# Side-chain replacements in a nanobody against a Sphingobacterium glutaredoxin family protein

The site on this glutaredoxin family protein from Sphingobacterium poses a mixed chemical problem. Proline, phenylalanine and valine side chains lie among charged groups and exposed loop backbone, so a binder has to cover nonpolar surface without leaving polar atoms unpaired. The binder here is a 123-residue nanobody (VHH). All structures and binding effects described below are computational predictions, not measurements.

Target sequence, possibly one domain of the protein: MARIIKFEKNDCVPCAQVSAYLDNKGVSYETVNPFDEPELAVKFKVRTVPTVIVLEGEEVKHRVIGFKPQELDEAISQ

Starting nanobody: QVQLQESGGGLVQAGGSLRLSCTASGRTLSNYIVGWFRQAPGKDREFVAAIIVRAGVSDNAGSVKGRFTISRDNAKNTVYLQMNSLKPEDTAVYYCAAISDFSYDKSEYYDYWGQGTQVTVSS

This is the structural model for those sequences.
């Protein structure tokens, strides 16, 4: 099963845009604030927010940096 | 406002070590990410390493991984870059920078900058 993680923080306009996009598509995802979980962010090489990571097991299958609807569509269509 | 001052640069032979310091005044660094960048002549400013100061969690560029260690001393409001196993390609002006947002691997993200310190590694 694919695991979708959205790295975000409060008061982040493009983070809110990603959330609204994924919610409108009916996609389930985890939300992580990298200031609360910085070791997880470094583990997945997340250096900016918003970043969406799609995992299959331990493997990063997709990485979407910023609000990019076409890339998000590709990431969630799997 | 945060003001940053680097120190510790100089001339060193290949294989040697230097420790750079980045001391802040004006505000504590506890809510900032502090990054080190370097710029060799004729090149763009390159991300070297960053530390999420509150957590003490660091991230290094691949080119310096295993050789450079970034750390903090909150009591001194200072971030350090320990540079070991230095190579001639590490020769550059090194800058520290600070930002209060989680976007740290490009120089254009940073709000506050030091003046830079020269590191020269001879063969």
């Amino acid at each position: 099963m694919a695991r979708i993680i959205k790295f975000e923080k409060n008061d982040c306009v493009p983070c809110a845009q990603v959330s609204a996009y994924l919610d409108n598509k009916g996609v389930s995802y985890e939300t992580v604030n990298p200031f609360d979980e910085p070791e997880l962010a470094v583990k997945f090489k997340v250096r900016t927010v918003p970043t969406v990571i799609v995992l299959e097991g331990e493997e990063v299958k997709h990485r979407v940096i910023g609000f990019k609807p076409q890339e998000l569509d590709e990431a969630i269509s799997q | 406002q945060v003001q940053l001052q680097e120190s510790g640069g100089g001339l060193v032979q290949a294989g040697g070590s230097l420790r750079l310091s980045c001391t802040a005044s004006g505000r504590t660094l506890s809510n900032y990410i502090v990054g080190w960048f370097r710029q060799a002549p004729g090149k763009d400013r390159e991300f070297v390493a960053a530390i999420i100061v509150r957590a003490g969690v660091s991230d290094n560029a691949g080119s310096v991984k295993g050789r450079f260690t970034i750390s903090r001393d909150n009591a001194k409001n200072t971030v350090y870059l320990q540079m070991n196993s230095l190579k001639p390609e590490d020769t550059a002006v090194y800058y520290c920078a600070a930002i209060s947002d989680f976007s740290y691997d490009k120089s254009e993200y940073y709000d506050y900058w030091g003046q830079g310190t020269q590191v020269t590694v001879s063969s």

Numbering is sequential along each chain and follows no antibody scheme. The site comprises target P38, E39, A41 and V42 in helical structure, and K9, P34, F35, V46, R47, T48 and V49 in loops.

In the starting model, the nanobody's I33 (CDR1) rests against target F35. In CDR2, V57 meets P38 and E39, while D59 touches V42 and forms a salt bridge with R47. Framework residue N60 makes a backbone hydrogen bond to R47. CDR3 residues D101 to D105 engage K9, P34, F35, A41 and the stretch from R47 to V49.

Each design is built from, and compared with, the best so far, called the working design. Replacements are always in the nanobody.

## S58T/D101S

The design carrying S58T in CDR2 and D101S in CDR3 scores below the starting nanobody. S58 only grazes target V42, whereas D101 lies against target K9 and forms a salt bridge with it. Serine cannot supply that charge, which is a plausible cost. However, the variant has no reliable modelled pose and the replacements are not separated, so both are dropped without either being singled out.

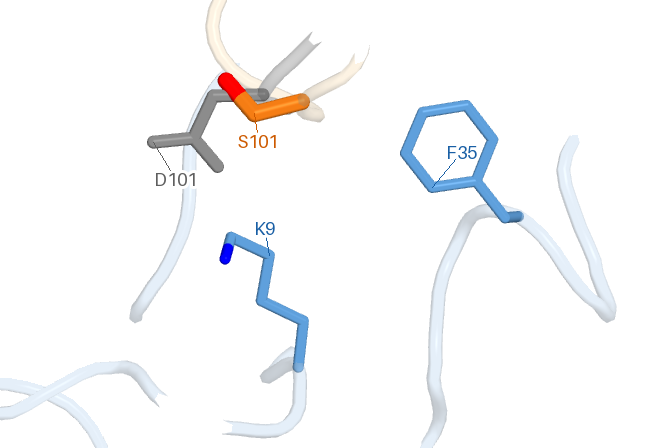
Close-up of D101S with target K9 and F35, showing the old side chain in gray, the new one in orange and target residues in blue. The close-ups each come from a single predicted structure, whose polar contacts are dashed; a bond that most other predictions lack is treated as absent in the text.

## I52Y

With I52Y in CDR2, the nanobody is expected to be a stronger binder. Isoleucine hardly reaches target F35 and P38, but tyrosine sits against both and against P34. Nearby, the nanobody's F102 trades contact with target A41 for V46. Aromatic rings pair well with proline and phenylalanine, and the gain probably comes from covering this nonpolar patch more fully. I52Y enters the working design.

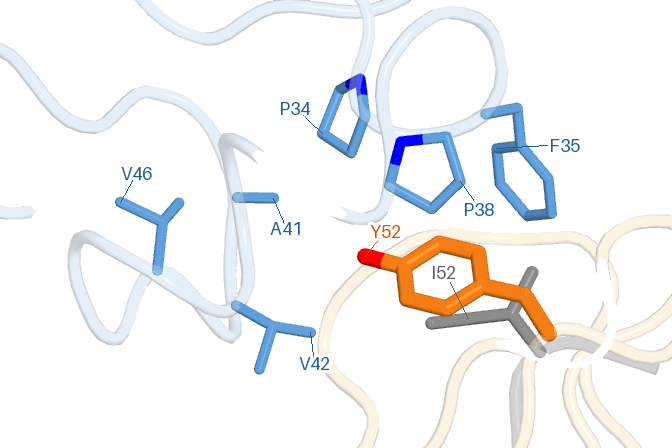
I52Y is shown with target P34, F35, P38, A41, V42 and V46.

## S103T

S103T in CDR3 scores below the working design. Serine touches target T48 and hydrogen-bonds to it. Threonine keeps the contact but bonds to the backbone of R47 instead.

The surrounding interface shifts as well. Nanobody Y52 gains contact with V42, F102 gains K9, and D105 forms a salt bridge with R47. Against this, N60 loses its bond to R47, D101 fits less closely against K9, and F102 leaves V46. The added methyl group seems to unsettle the loop's fit, and S103 is retained.

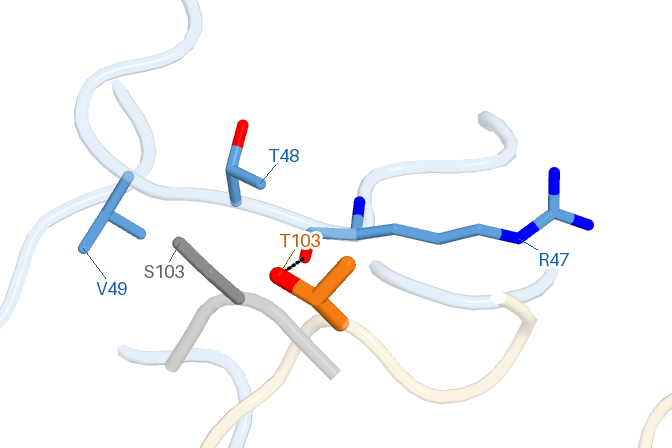
S103T is shown beside target R47, T48 and V49.

## Y104P

Y104P, also in CDR3, is expected to give a much weaker binder. Y104 lies along target R47, and the two residues share a backbone hydrogen bond. Proline removes the aromatic ring and the backbone NH while restricting the loop's shape, any of which could disturb this pairing. The variant cannot be placed with confidence and is discarded.

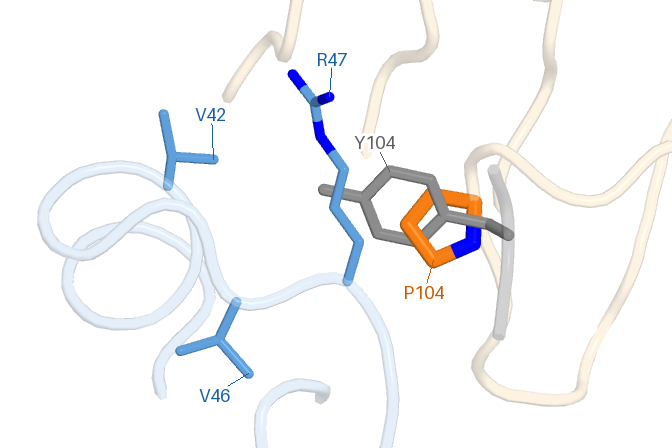
Y104P is drawn with target V42, V46 and R47.

## Y104K

The Y104K design scores far below the working design. Lysine keeps an ordinary backbone, but it substitutes a flexible, positive chain for the ring next to target R47. Charge repulsion and lost ring contact are both plausible, although no dependable pose is available to check them. Y104 stays.

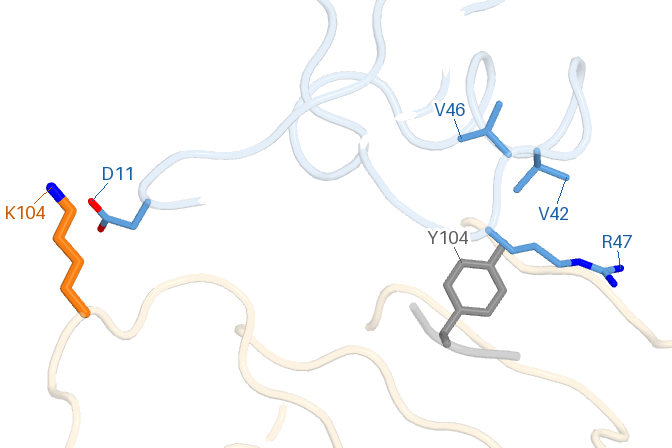
Y104K, laid onto the earlier design's pose, is shown with target D11, V42, V46 and R47.

## Y52D

Introducing Y52D is expected to make the nanobody a far weaker binder. Tyrosine covers target P34, F35 and P38. Aspartate is much shorter, and this patch offers nothing to compensate for stripping water from a carboxylate. That explanation rests on chemistry alone, since the variant's placement is uncertain. The working design keeps Y52.

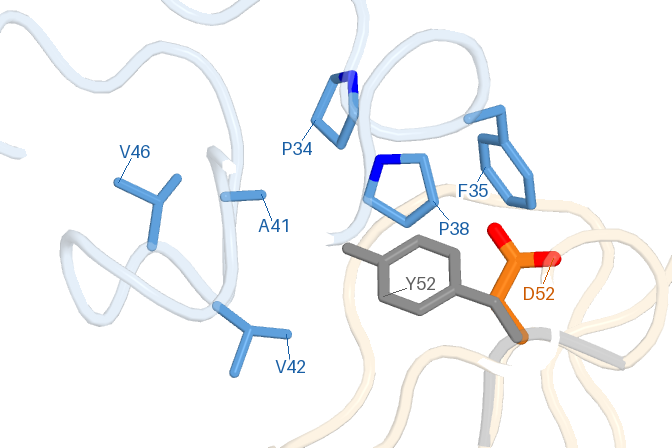
Y52D is superposed on the earlier design's pose near target P34, F35, P38 and V42.

## S103R/Y104E

Together, S103R and Y104E score far below the working design. Arginine puts a long cation where serine bonds to target T48, and glutamate removes the ring that lies along R47. An acid might seem a natural partner for R47, yet no convincing complex emerges. The share of each replacement is unknown, and neither is kept.

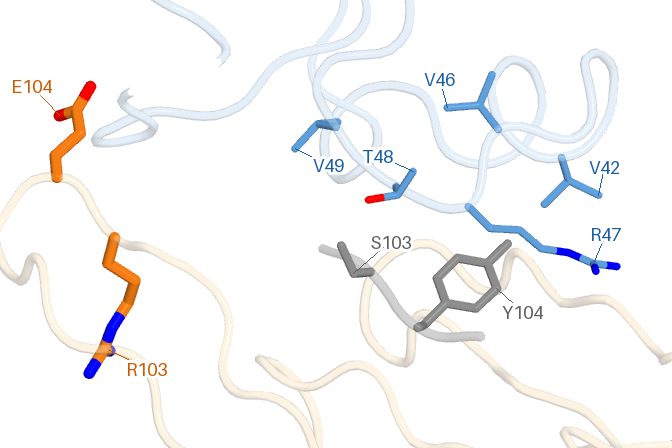
S103R/Y104E is laid onto the earlier design's pose, with target V42, V46, R47, T48 and V49.

## Y104F

The Y104F design is expected to be a much weaker binder. Phenylalanine retains both the ring and the backbone groups with which Y104 meets target R47, yet the variant has no trustworthy pose. Only the hydroxyl is missing, and the modelled contacts do not explain why it matters. Taken with the proline and lysine results, this suggests a need for tyrosine itself, which is retained.

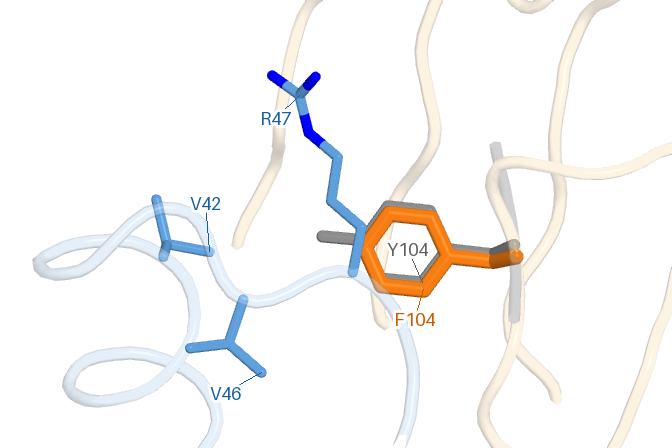
Y104F appears alongside target V42, V46 and R47.

## S100V

S100V in CDR3 scores below the working design. Serine and valine both make only glancing contact with target F35, so the more hydrophobic side chain gains no real purchase. The contacts give no reason for the decline, though a branched residue may suit the loop's conformation less well. S100 remains.

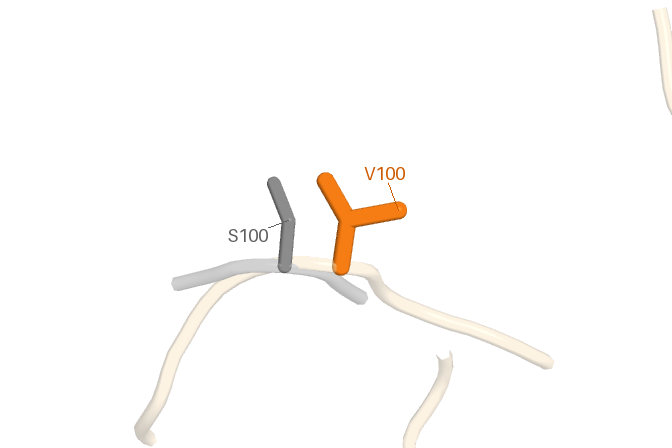
S100V is shown with no target residue close enough to be drawn.

## D59Y/S100L

A far weaker binder is expected from D59Y in CDR2 combined with S100L in CDR3. D59 touches target V42 and pairs with R47, while S100 merely brushes F35. Tyrosine forfeits the salt bridge, and both replacements add bulk. With no reliable pose, and with S100V already unfavorable alone, the loss cannot be assigned to position 59 only. Both are dropped.

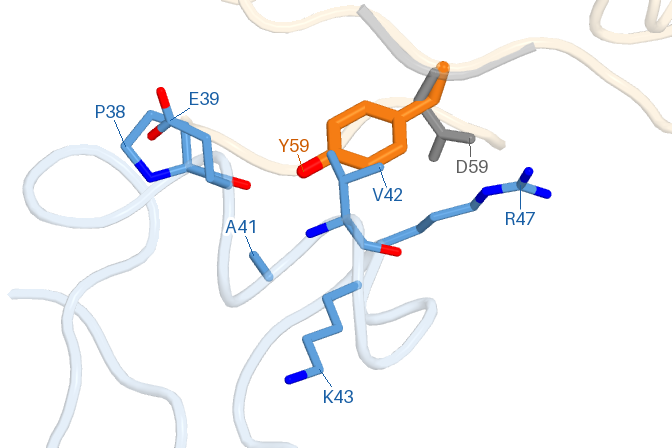
D59Y, laid onto the earlier design's pose, is shown with target residues including P38, V42, K43 and R47.

## Y52K

With Y52K, the design scores far below the working design. Lysine is long, but it offers no flat face to target P34, F35 and P38, and the variant has no well-defined placement. Since aspartate also fares badly, the patch appears to disfavor charge of either sign in place of the ring. Y52 is kept.

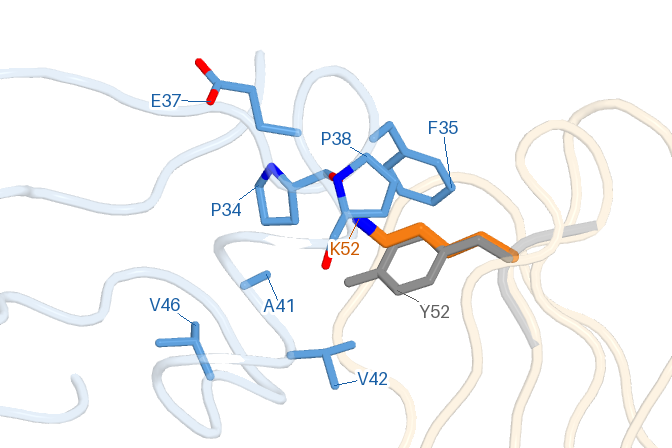
Y52K is superposed on the earlier design's pose near target P34, F35, E37 and P38.

## V57A

V57A in CDR2 is expected to be a weaker binder. In the working design, valine contacts target P38, E39 and V42, whereas alanine reaches only P38 and E39. Nanobody Y52 picks up V42, but D59 loses it. Trimming the side chain probably leaves the helix less well covered, and V57 stays.

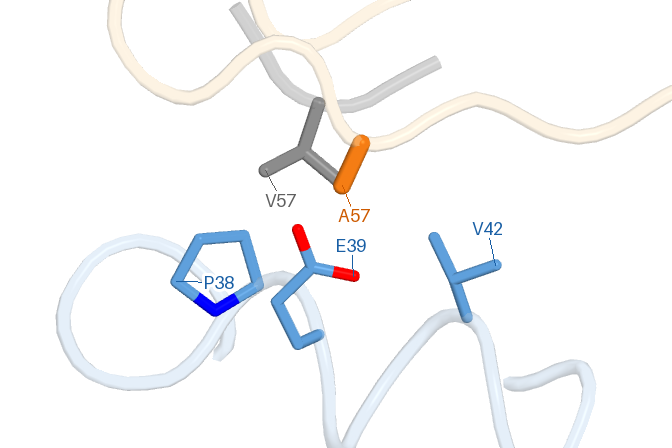
V57A is drawn against target P38, E39 and V42.

## D59E/D105Q

The combination of D59E and the CDR3 replacement D105Q scores far below the working design. Both aspartates adjoin target R47, with D59 forming the salt bridge and also touching V42. Glutamate preserves the charge at 59 but extends it, while glutamine removes the charge at 105. Either could upset the arrangement around R47, and the variant yields no dependable pose. Neither is adopted.

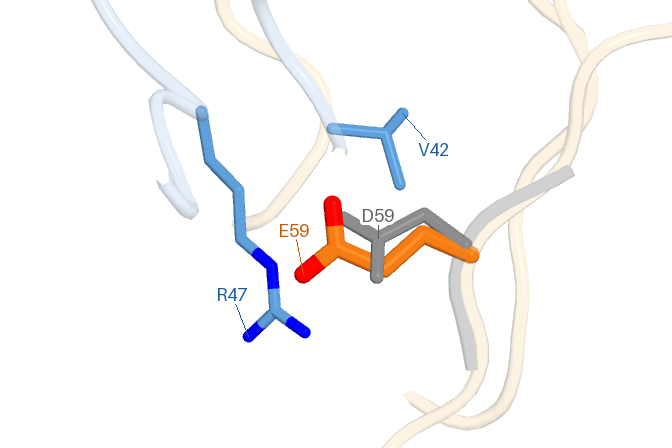
D59E is laid onto the earlier design's pose beside target V42 and R47.

## F102W

F102W in CDR3 is expected to make a stronger binder. Phenylalanine contacts target P34, F35 and V46 through V49. Tryptophan keeps these contacts apart from V46, whose backbone it now hydrogen-bonds, and extends to P38 and A41. It also shows the backbone pairing with V49 seen in the starting model. Nanobody Y52 gives up P34.

The indole offers a broader nonpolar face together with an NH donor, which probably suits a hydrophobic site bordered by exposed backbone. F102W joins I52Y in the working design.

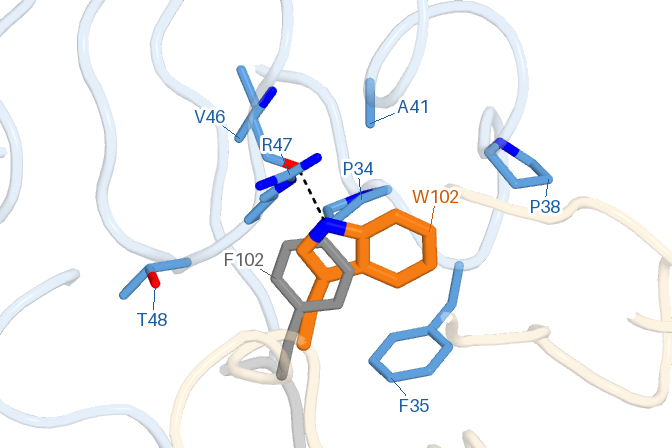
F102W is shown among target P34, F35, P38, A41, V46, R47 and T48.

## Y52V

Y52V scores far below the updated working design. Tyrosine rests against target F35 and P38, while valine only skims P38. The model also brings nanobody K65 near target K45, a potentially repulsive pairing. Valine is uncharged and hydrophobic, so these properties alone seem insufficient without the reach of a large side chain. Y52 is retained.

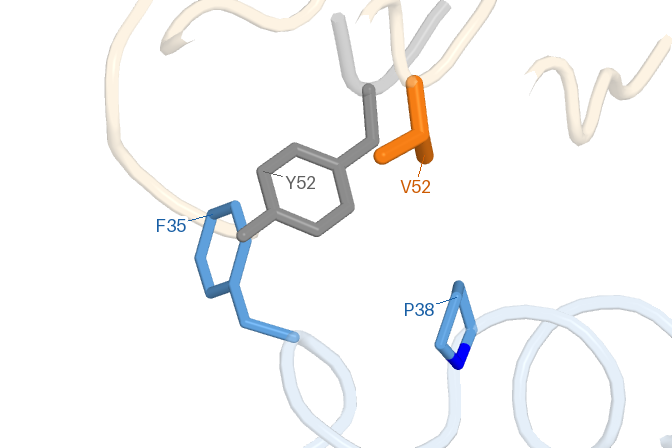
Y52V is drawn with target F35 and P38.

## D101G/Y104F

The D101G/Y104F design is expected to be a much weaker binder. Glycine loses the salt bridge to target K9 and makes only marginal contact with K9 and F35. F104 preserves the backbone bond and the contact with R47, while nanobody D59 slips away from V42. The lost charge pair may contribute, but Y104F alone is already strongly unfavorable in the earlier F102 background. Both replacements are rejected.

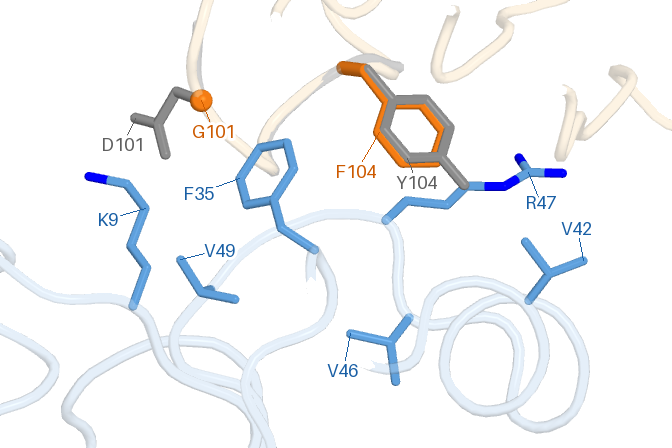
D101G/Y104F is shown with target K9, F35, V42, V46, R47 and V49.

## W102F/D105S

Pairing the reversion W102F with D105S gives a design that scores far below the working design. Phenylalanine loses tryptophan's contacts with target P38 and A41 and its hydrogen bonds to V46 and V49. S105 still touches R47 but carries no charge. The reversion undoes a known predicted gain, and the missing acid may add to the cost. W102 and D105 stay.

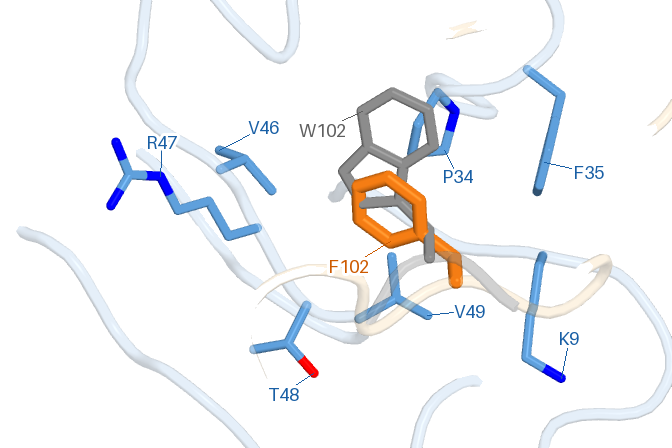
W102F is shown with target K9, P34, F35, V46, R47, T48 and V49.

## S58W/D105E

S58W/D105E scores above the working design. Tryptophan at 58, like serine, makes only slight contact with target V42. Glutamate at 105 keeps aspartate's contact with R47 and adds a salt bridge, presumably because its longer chain brings the carboxylate within range. This is the more visible explanation, but neither replacement is tested alone. Both are carried forward.

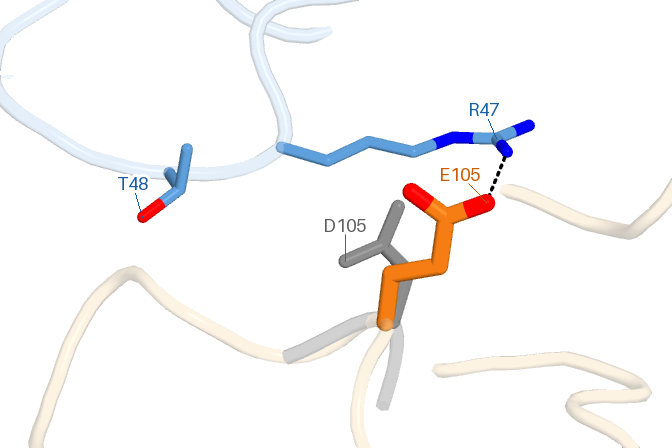
D105E is shown beside target R47 and T48.

## I52Y/S58W/F102W/D105E

The best design overall carries these four replacements and is expected to be a much stronger binder than the starting nanobody. Its interface is predicted with moderate confidence.

Final nanobody: QVQLQESGGGLVQAGGSLRLSCTASGRTLSNYIVGWFRQAPGKDREFVAAIYVRAGVWDNAGSVKGRFTISRDNAKNTVYLQMNSLKPEDTAVYYCAAISDWSYEKSEYYDYWGQGTQVTVSS

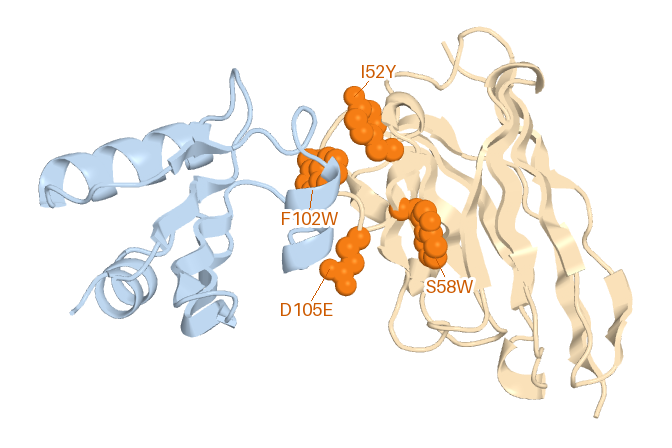
The whole final complex, with the target in pale blue, the nanobody in pale orange and the side chains that differ from the start as orange spheres.

## What the predictions favor at this site

The predictions favor large aromatic side chains over the target's P34, F35 and P38 patch. Tyrosine at nanobody position 52 covers F35 and P38, and tryptophan at 102 spans the patch while bonding to the backbone of V46 and V49. Valine at 57 covers the adjoining helix better than alanine. I33 also contacts F35, although it is never varied.

Around target R47, the favored arrangement has aspartate at 59, glutamate at 105 and tyrosine at 104, with a backbone bond from N60. Serine at 103 bonds to T48, and aspartate at 101 pairs with K9. The evidence for these acids, and for W58, is less direct because each is changed only alongside another position.

The predictions argue against small or charged residues at 52, against proline, lysine or even phenylalanine at 104, and against branched side chains in place of the serines at 100 and 103. They favor added bulk where it reaches nonpolar target surface, with the hydrogen bonds and charge pairs around it preserved.